# A nanobody against ribosomal protein uL18

The target is large ribosomal subunit protein uL18 from Dictyoglomus turgidum.

Target sequence: MIIKRSRKELRRIRHLRIRKKITGTPERPRLAVYKSLRYIYAQIIDDTKGHTLVAASSLEKELRSQLKSTKNIEAAKLVGEVIAKRALEKGIKRVVFDRGGFLYHGKVKALADSARAAGLEF

Starting nanobody (VHH), numbered sequentially along the chain: QVQLQESGGGLVQAGGSLRLSCAASGTDVSRNTMGWYRQAPGKEREFVATILRSGLLAYADSVKGRFTISRDNAKNTVYLQMNSLKPEDTAVYYCAVFVYRDRPLSYWGQGTQVTVSS

Predicted structure:
């Protein structure tokens, strides 16, 4: 008997494999991305203490007011720019990128590229 | 080739002000993220301020309310206005531009010394 898994469960499995290789430290915390149906999220996480250092999302009123869509390429670029801004303000300059079990293209790539273009190193 | 040249550094008394300039060539300051960083003796280079491609501004917590980044697109120049200077602000200040085309690239100036005496 074959057990079928949803797309959501398959992404979760891929993300677990990524996490075996990627751990955020205080010197180089983890930049994690997540896409929902309506919003794009980014977090920078210190995995040694299990807490989020900074976050940004297209759900936030400030970001949402600048956007026609909260889930397109332009939203991804803005979230990437804002997470980099917040990171730099806290003295975080280097991260390790965690694509969250998503493919590195489209919105995920746009977020990462925007964060790099804002001065975040990875 | 991208080149950045800082100027405006010097010796200043605590509580004083300086304005740093970063003249850019080979890149457009209006289209790229431009930033100021500093390095004190024995320390790593640290973020000071940036003006992002979108026009958003970011400041290190230690300089918020005292420093202001701006740009003059006609002169292709970025400024750092530094007010209420403290001895802790003593460092070499670097201008940087962050460019992404096919890969991320950064370009840095040679730096300008700022010394704040008590």
């Amino acid at each position: 008997m074959i057990i079928k898994r949803s797309r959501k469960e398959l992404r979760r499995i891929r993300h677990l494999r990524i996490r075996k290789k990627i751990t955020g430290t205080p010197e180089r915390p983890r930049l994690a991305v997540y896409k929902s149906l309506r919003y794009i999220y980014a977090q920078i996480i210190d995995d040694t203490k299990g807490h989020t250092l900074v976050a940004a999302s297209s759900l936030e009123k400030e970001l949402r007011s600048q956007l026609k869509s909260t889930k397109n390429i332009e939203a991804a670029k803005l979230v990437g720019e804002v997470i980099a801004k917040r990171a730099l303000e806290k003295g975080i300059k280097r991260v390790v990128f965690d694509r969250g079990g998503f493919l590195y293209h489209g919105k995920v790539k746009a977020l990462a590229d925007s964060a790099r273009a804002a001065g975040l190193e990875f | 080739q991208v080149q950045l040249q800082e100027s405006g550094g010097g010796l200043v008394q605590a509580g004083g002000s300086l304005r740093l300039s970063c003249a850019a060539s080979g890149t457009d300051v209006s289209r790229n993220t431009m930033g100021w960083y500093r390095q004190a003796p024995g320390k790593e280079r640290e973020f000071v301020a940036t003006i992002l491609r979108s026009g958003l501004l970011a400041y290190a917590d230690s300089v918020k309310g005292r420093f202001t980044i701006s740009r003059d697109n006609a002169k292709n120049t970025v400024y750092l206005q530094m007010n209420s200077l403290k001895p802790e602000d003593t460092a070499v200040y670097y201008c940087a531009v962050f460019v992404y085309r096919d890969r991320p690239l950064s370009y840095w100036g040679q730096g300008t010394q700022v010394t704040v005496s008590s």

All structures and effects on binding described here come from calculation, and none has been measured.

## The CDR2 and CDR3 contacts

Round 1 introduces Y59N/Y100K into the starting design, the first template, and predicted binding is much weaker. In the template, Y59 of CDR2 only grazes target E89, whereas Y100 of CDR3 lies against target D113 and hydrogen-bonds to it. The variant has no reliably modelled pose. Lysine might seem a natural partner for aspartate, but it cannot reproduce the flat packing surface of tyrosine. That loss is a plausible cause, although this round cannot separate the substitutions.

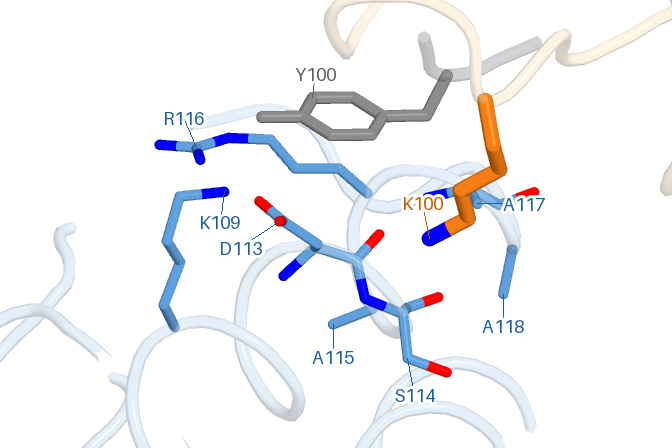
Y100K, with the variant laid onto the template's pose, showing the old side chain in gray, the new one in orange, and target K109 and D113 through A118 in blue. In every panel, a dashed line is a polar contact in that particular model; the text follows the consensus of the predictions, so the two can differ.

Round 2 tries A58V/Y100M, which the calculation strongly disfavors. The small A58 of CDR2 fits against target K85 and E89, where a branched valine may lack room. Methionine keeps position 100 hydrophobic but has neither the ring nor the hydroxyl that tyrosine offers target D113. Either change could be responsible, and the modelled complex is too uncertain to show new contacts.

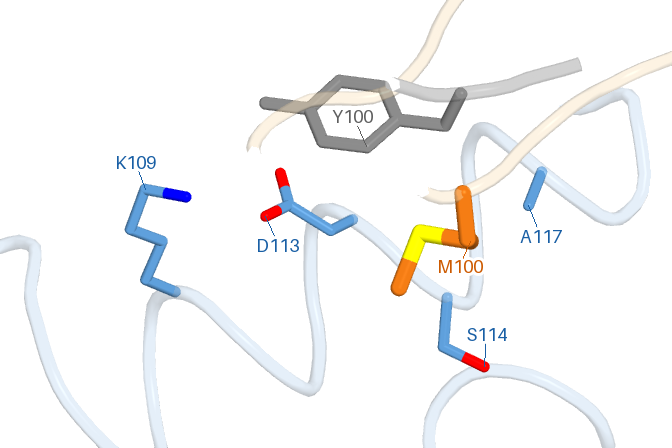
Y100M beside target K109, D113, S114 and A117.

In round 3, L57K/F98W is predicted to impair binding. L57 of CDR2 makes only glancing contact with target K85 and E89, while F98 of CDR3 rests on target G119, in a loop just beyond a helix. Glycine lets a ring approach the backbone closely, and the larger tryptophan may not fit the same way. A lysine at 57 would also face mixed charges. Without a dependable pose for the variant, both explanations remain conjecture.

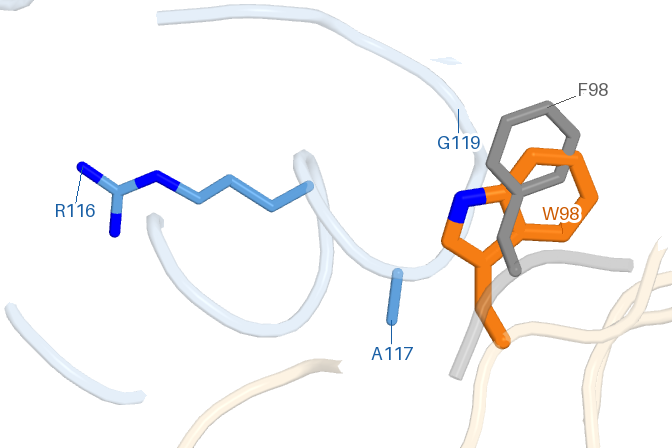
F98W with target R116, A117 and G119.

Round 4 makes the single substitution S54T, and predicted affinity decreases sharply. S54 of CDR2 hydrogen-bonds to target E81 through both its backbone and its side chain. Threonine retains the hydroxyl, yet the variant cannot be placed on the target with confidence. Its extra methyl group may crowd the site or turn the hydroxyl away from the carboxylate, so even a conservative replacement can be costly.

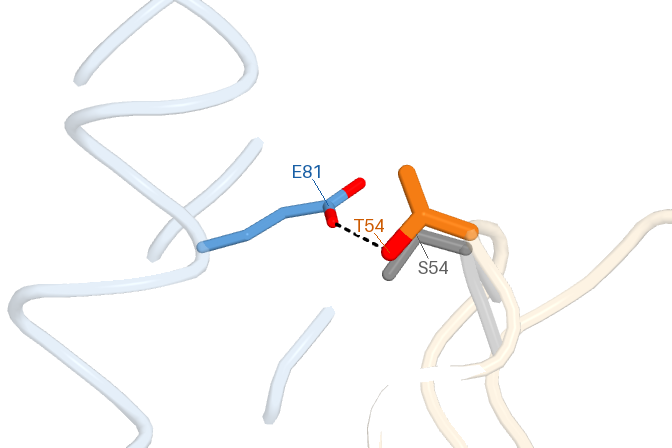
S54T next to target E81.

## Around target A117 and A118

Round 5 combines T33F/P104W, giving a nanobody that is far less likely to bind, by the model. T33 of CDR1 hydrogen-bonds to the backbone of target A117 and touches target A118, and P104 of CDR3 sits against target R116. Phenylalanine removes the hydrogen-bonding hydroxyl, and both substitutions put large rings where compact residues meet a helix. Crowding is a reasonable inference, though no trustworthy pose emerges to confirm it.

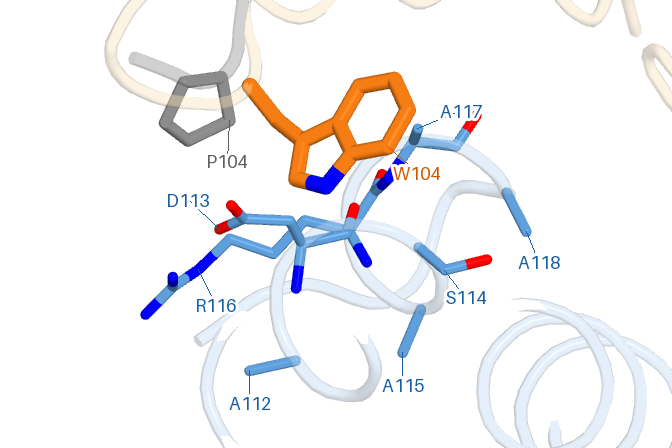
P104W, with the variant laid onto the template's pose, beside target residues A112 through A118.

Round 6 tests T33S/L52F, which is predicted to improve binding. Serine preserves the hydrogen bond to the backbone of target A117 and the contact with A118. In CDR2, L52 lies against target E81, K85 and A118, and phenylalanine keeps these partners while also reaching target L88. Nearby, the backbone of binder L57 gains a hydrogen bond to target K85, and that of binder S54 loses its bond to target E81.

The ring probably fills the nonpolar space between the target's helices more completely, since even charged residues such as lysine offer aliphatic stems for packing. Neither substitution is tested alone, however, so the credit belongs to the pair. Both enter the template.

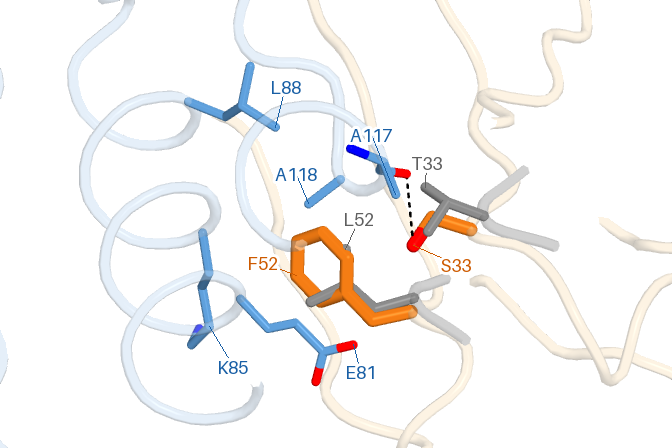
L52F and T33S with target E81, K85, L88, A117 and A118.

## Along CDR3 and CDR1

Round 7 reverses a charge in CDR3 with R103D, and predicted affinity increases. Neither the arginine nor the aspartate holds a steady contact with the target, so the visible changes lie elsewhere. Binder S54 regains its backbone hydrogen bond to target E81, while binder Y100 gains packing against target S114 and loses its hydrogen bond to D113. The aspartate may alter how the loop settles, or it may better suit a target rich in lysine and arginine. R103D is carried forward.

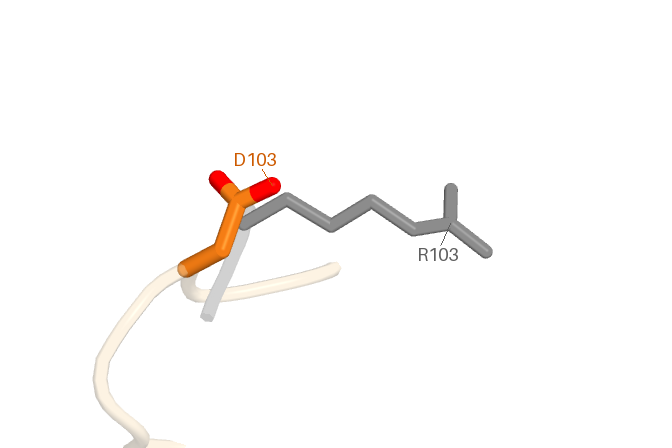
R103D, with no target residue close enough to be drawn.

In round 8, L105A leaves predicted binding about the same. This CDR3 position has no persistent contact with the target as either leucine or alanine, which suggests that the larger side chain adds little to the interface. The template keeps L105.

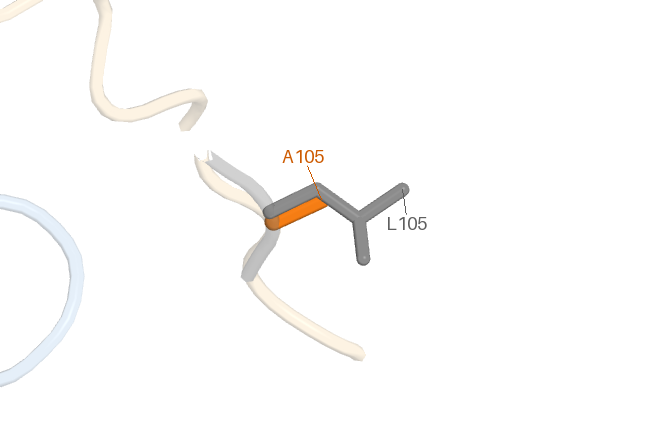
L105A, with no target residue near enough to appear.

Round 9 brings R31S to CDR1, and the calculation is essentially indifferent. Neither residue engages the target steadily. Removing a positive charge is thus not enough at this position, a reason for caution in reading round 7 as a simple effect of net charge. The template is unchanged.

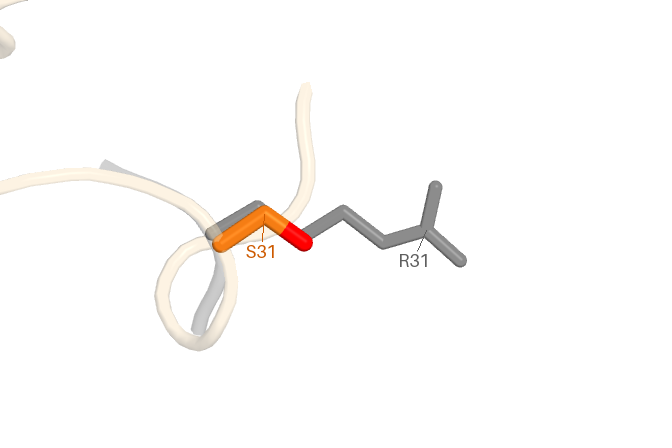
R31S, with no target residue within drawing distance.

Round 10 applies Y100K alone, and it is predicted to impair binding severely. In the current template, Y100 spreads across target D113, S114 and A117. Lysine makes no lasting contact in its place, not even a salt bridge to D113. The tyrosine's hydrogen bond was already lost in round 7, so its value probably lies in the ring packing along the helix. That reading also fits rounds 1 and 2, where flexible chains replaced the ring.

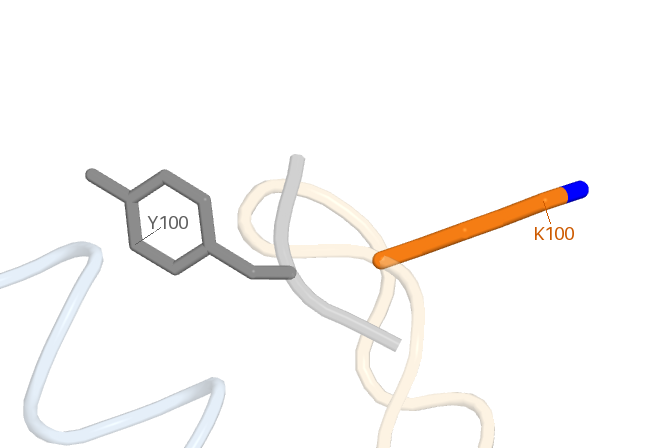
Y100K, with the template laid onto the variant's pose and no target residue close enough to be drawn.

## Polar contacts and the CDR3 turn

With S33D/L57N/Y59F in round 11, predicted binding is far weaker. Binder S33 hydrogen-bonds to the backbone of target A117, the backbone of binder L57 bonds to target K85, and binder Y59 just brushes target E89. The variant finds no convincing pose. S33D is a chemically plausible culprit, because a charged aspartate cannot donate a hydrogen bond as serine and threonine can, and it is costly to bury. The other substitutions may contribute as well.

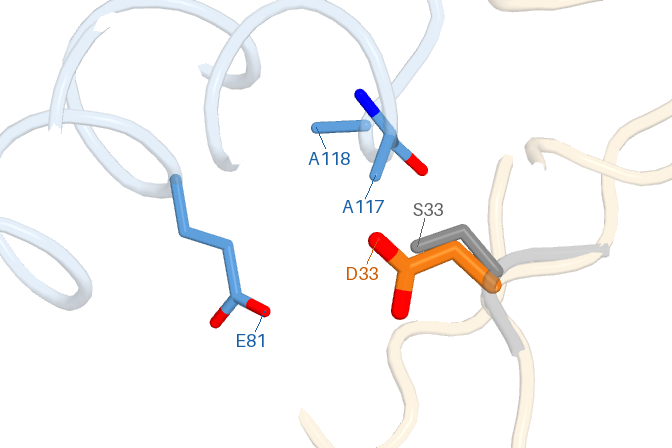
S33D, with the variant laid onto the template's pose, near target E81, A117 and A118.

Round 12 introduces S54Y/Y100H/D102E, a combination heavily disfavored by the calculation. Tyrosine is much bulkier than the serine that bonds to target E81, and histidine offers target D113, S114 and A117 a smaller, more polar ring. D102 of CDR3 forms a salt bridge and a backbone hydrogen bond with target K109 while lying near the like charge of target D113, and glutamate would lengthen that side chain. The new contacts cannot be modelled reliably, but the sensitivity of position 54 in round 4 makes S54Y one suspect.

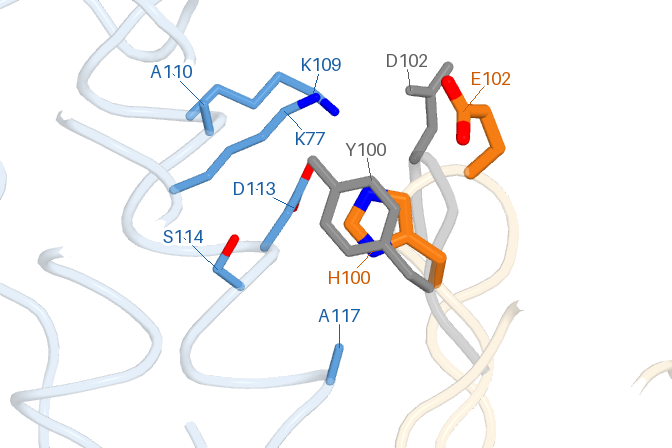
Y100H and D102E among target K77, K109, A110, D113, S114 and A117.

In round 13, S33D/D102P/P104A causes a large decrease in predicted affinity. Aspartate again replaces the hydroxyl that bonds to target A117, and proline at 102 cannot form the salt bridge with target K109. Alanine removes the ring of binder P104, which in this template lies against target D113, R116 and A117. With several interactions at risk and no credible pose, the loss cannot be assigned to one substitution.

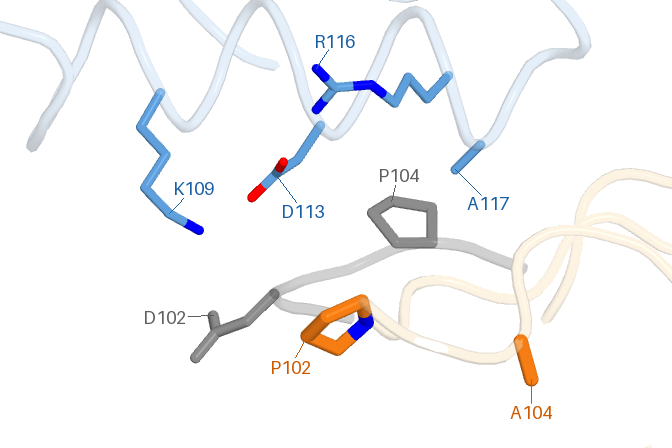
D102P and P104A, with the variant laid onto the template's pose, beside target K109, D113, R116 and A117.

Round 14 introduces V29S/D102P/L105A, and predicted binding is stronger. Positions 29 in CDR1 and 105 in CDR3 have no steady target contact before or after. Proline at 102 gives up the salt bridge and backbone hydrogen bond to target K109, and binder A58 loses its contact with target K85.

The contacts offer only a partial explanation. Removing the aspartate ends its proximity to the like charge of target D113, and proline may also stiffen CDR3 in a useful shape. L105A alone was neutral in round 8, which points toward D102P, V29S or the combination. All three substitutions join the template. The tolerance of D102P here also shifts suspicion in round 13 toward S33D and P104A.

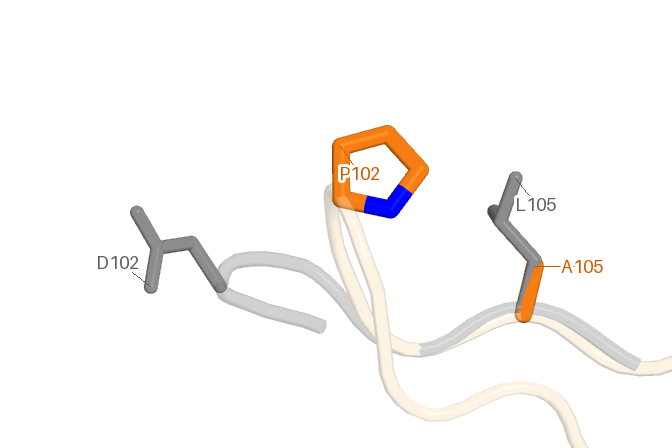
D102P and L105A, with the previous template laid onto the new pose and no target residue close enough to be drawn.

## Packing against the target helices

Round 15 makes the single substitution P104Y, and by the model the nanobody is much less likely to bind. In the template, P104 nestles against target D113 and R116, whereas the tyrosine variant has no well-defined pose. Proline is compact and restricts the backbone, so an aromatic replacement could both crowd the helix and loosen the loop. The same inference fits the tryptophan tried in round 5.

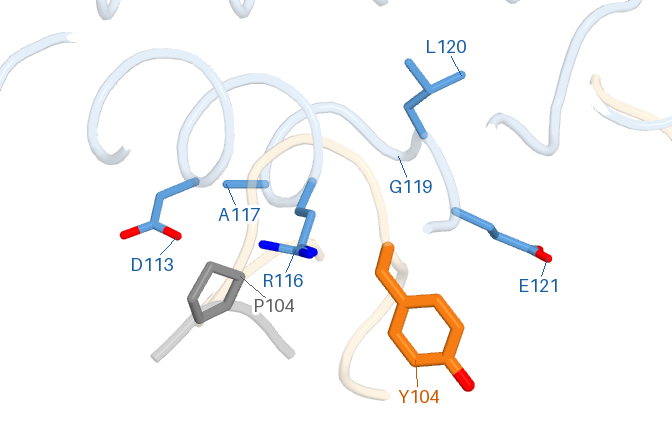
P104Y, with the variant laid onto the template's pose, near target D113, R116, A117, G119, L120 and E121.

Round 16 tests S54D/Y59H/F98V, which is predicted to impair binding greatly. Aspartate puts a negative charge where serine hydrogen-bonds to target E81, inviting repulsion. Valine is probably too short to cover target A117, A118 and G119 as F98 does in this template, while histidine replaces a tyrosine that only skims target E89. The changes at 54 and 98 seem the likelier causes, but the variant's placement is too uncertain to decide.

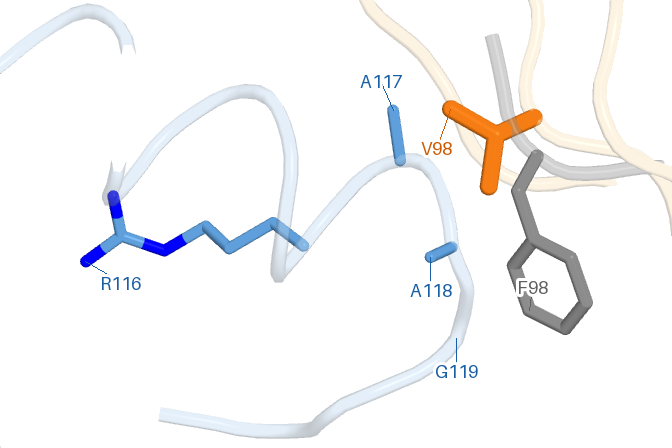
F98V, with the variant laid onto the template's pose, beside target R116, A117, A118 and G119.

Round 17 pairs a reversion with a new CDR2 substitution, F52L/L56D, and predicted affinity decreases steeply. Where F52 touches target E81, K85, L88 and A118, leucine retains only K85. Binder L56 also leans on target K85, and aspartate makes no stable contact there despite its complementary charge. The whole pose shifts, with loss of the hydrogen bonds from binder S33 to target A117 and from binder S54 to target E81. The salt bridge between framework E44 and target K93 goes too.

Leucine at 52 supported these interactions in the starting design, so the reversion alone may not explain the shift. Weakening the nonpolar packing around target K85 from both positions at once is a plausible cause.

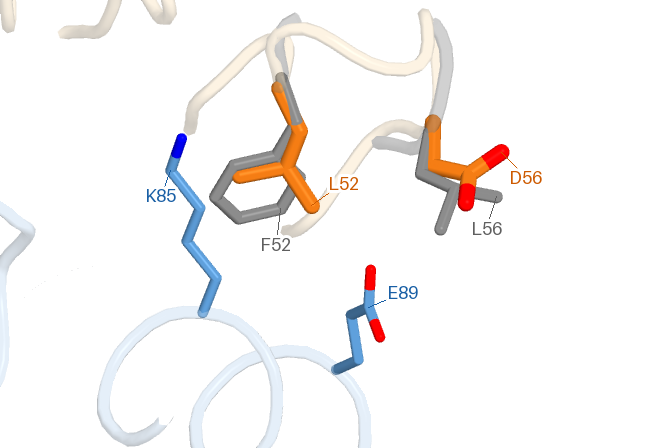
F52L and L56D, with the template laid onto the variant's pose, near target K85 and E89.

In round 18, L56M/F98N/R101S is strongly disfavored by the calculation. Methionine at 56 extends its packing from target K85 to E81 and V82 as well. Binder A58 regains contact with target K85, and the backbone of binder Y59 bonds to target E89. Serine at 101 in CDR3 removes a positive charge near target K77, although binder R53 now approaches that same lysine.

Against these changes, asparagine at 98 touches only target A117, leaving A118 and G119. Binder F52 also loses target L88, and binder S54 loses its backbone bond to target E81. Lost aromatic packing may outweigh the added contacts, though F98N is not tested alone. The template stays as it is.

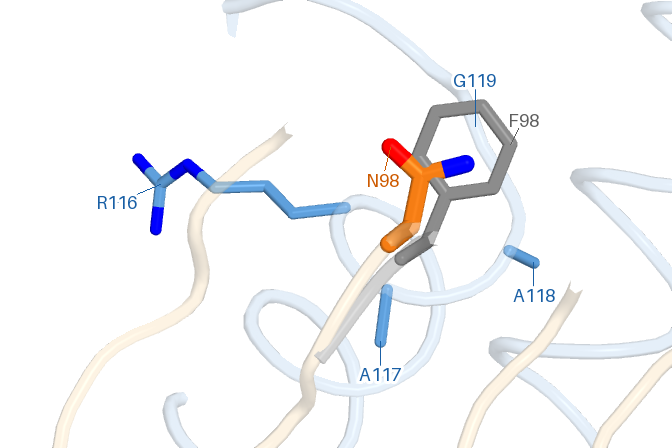
F98N with target R116, A117, A118 and G119.

## The interface as a whole

The best design is the template from round 14, which carries V29S/T33S/L52F/D102P/R103D/L105A. Its predicted binding is much stronger than that of the starting nanobody, and its interface is modelled with confidence.

Final sequence: QVQLQESGGGLVQAGGSLRLSCAASGTDSSRNSMGWYRQAPGKEREFVATIFRSGLLAYADSVKGRFTISRDNAKNTVYLQMNSLKPEDTAVYYCAVFVYRPDPASYWGQGTQVTVSS

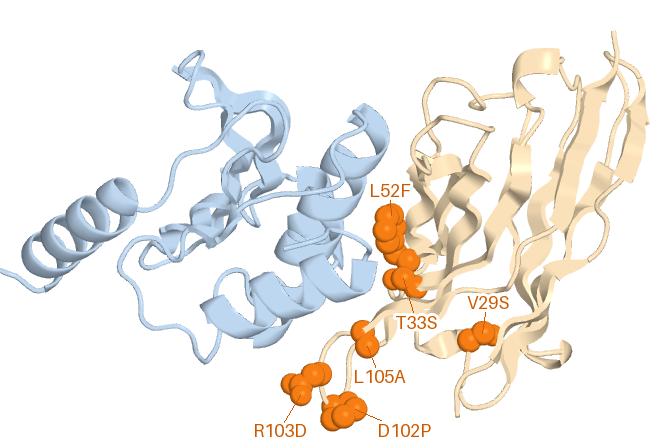
The whole final complex, with the target in pale blue, the binder in pale orange and the side chains that differ from the start as orange spheres.

The predictions favor a binder that lays aromatic rings on this target's helical surface. Binder F52 spans target E81, K85, L88 and A118, binder F98 covers target A117 through G119, and binder Y100 lies against target K77, D113, S114 and A117. Binder L56 and A58 add packing on target K85 and E89 respectively, and the backbone of binder L57 bonds to target K85. In the framework, F47 meets target L88, E44 pairs with target K93 and R94, and the backbone of R45 bonds to target K93, although no round varies these positions.

Between the rings, the calculation prefers compact residues: serine at 54 for target E81, a small hydroxyl-bearing side chain at 33 for the backbone of target A117, and proline at 104 against target D113 and R116. Just outside the contact surface, it favors aspartate over arginine at 103 and accepts proline at 102, even at the cost of a salt bridge.

The predictions argue against added bulk at 54 or 104, and against trading the ring at 100 for lysine. On the less direct evidence of combined substitutions, they also discourage replacing F98, placing a ring at 33, or introducing aspartate at 33, 54 or 56. Although this target surface is rich in charges, the model favors keeping close packing and well-placed hydrogen bonds over exchanging them for an opposite charge.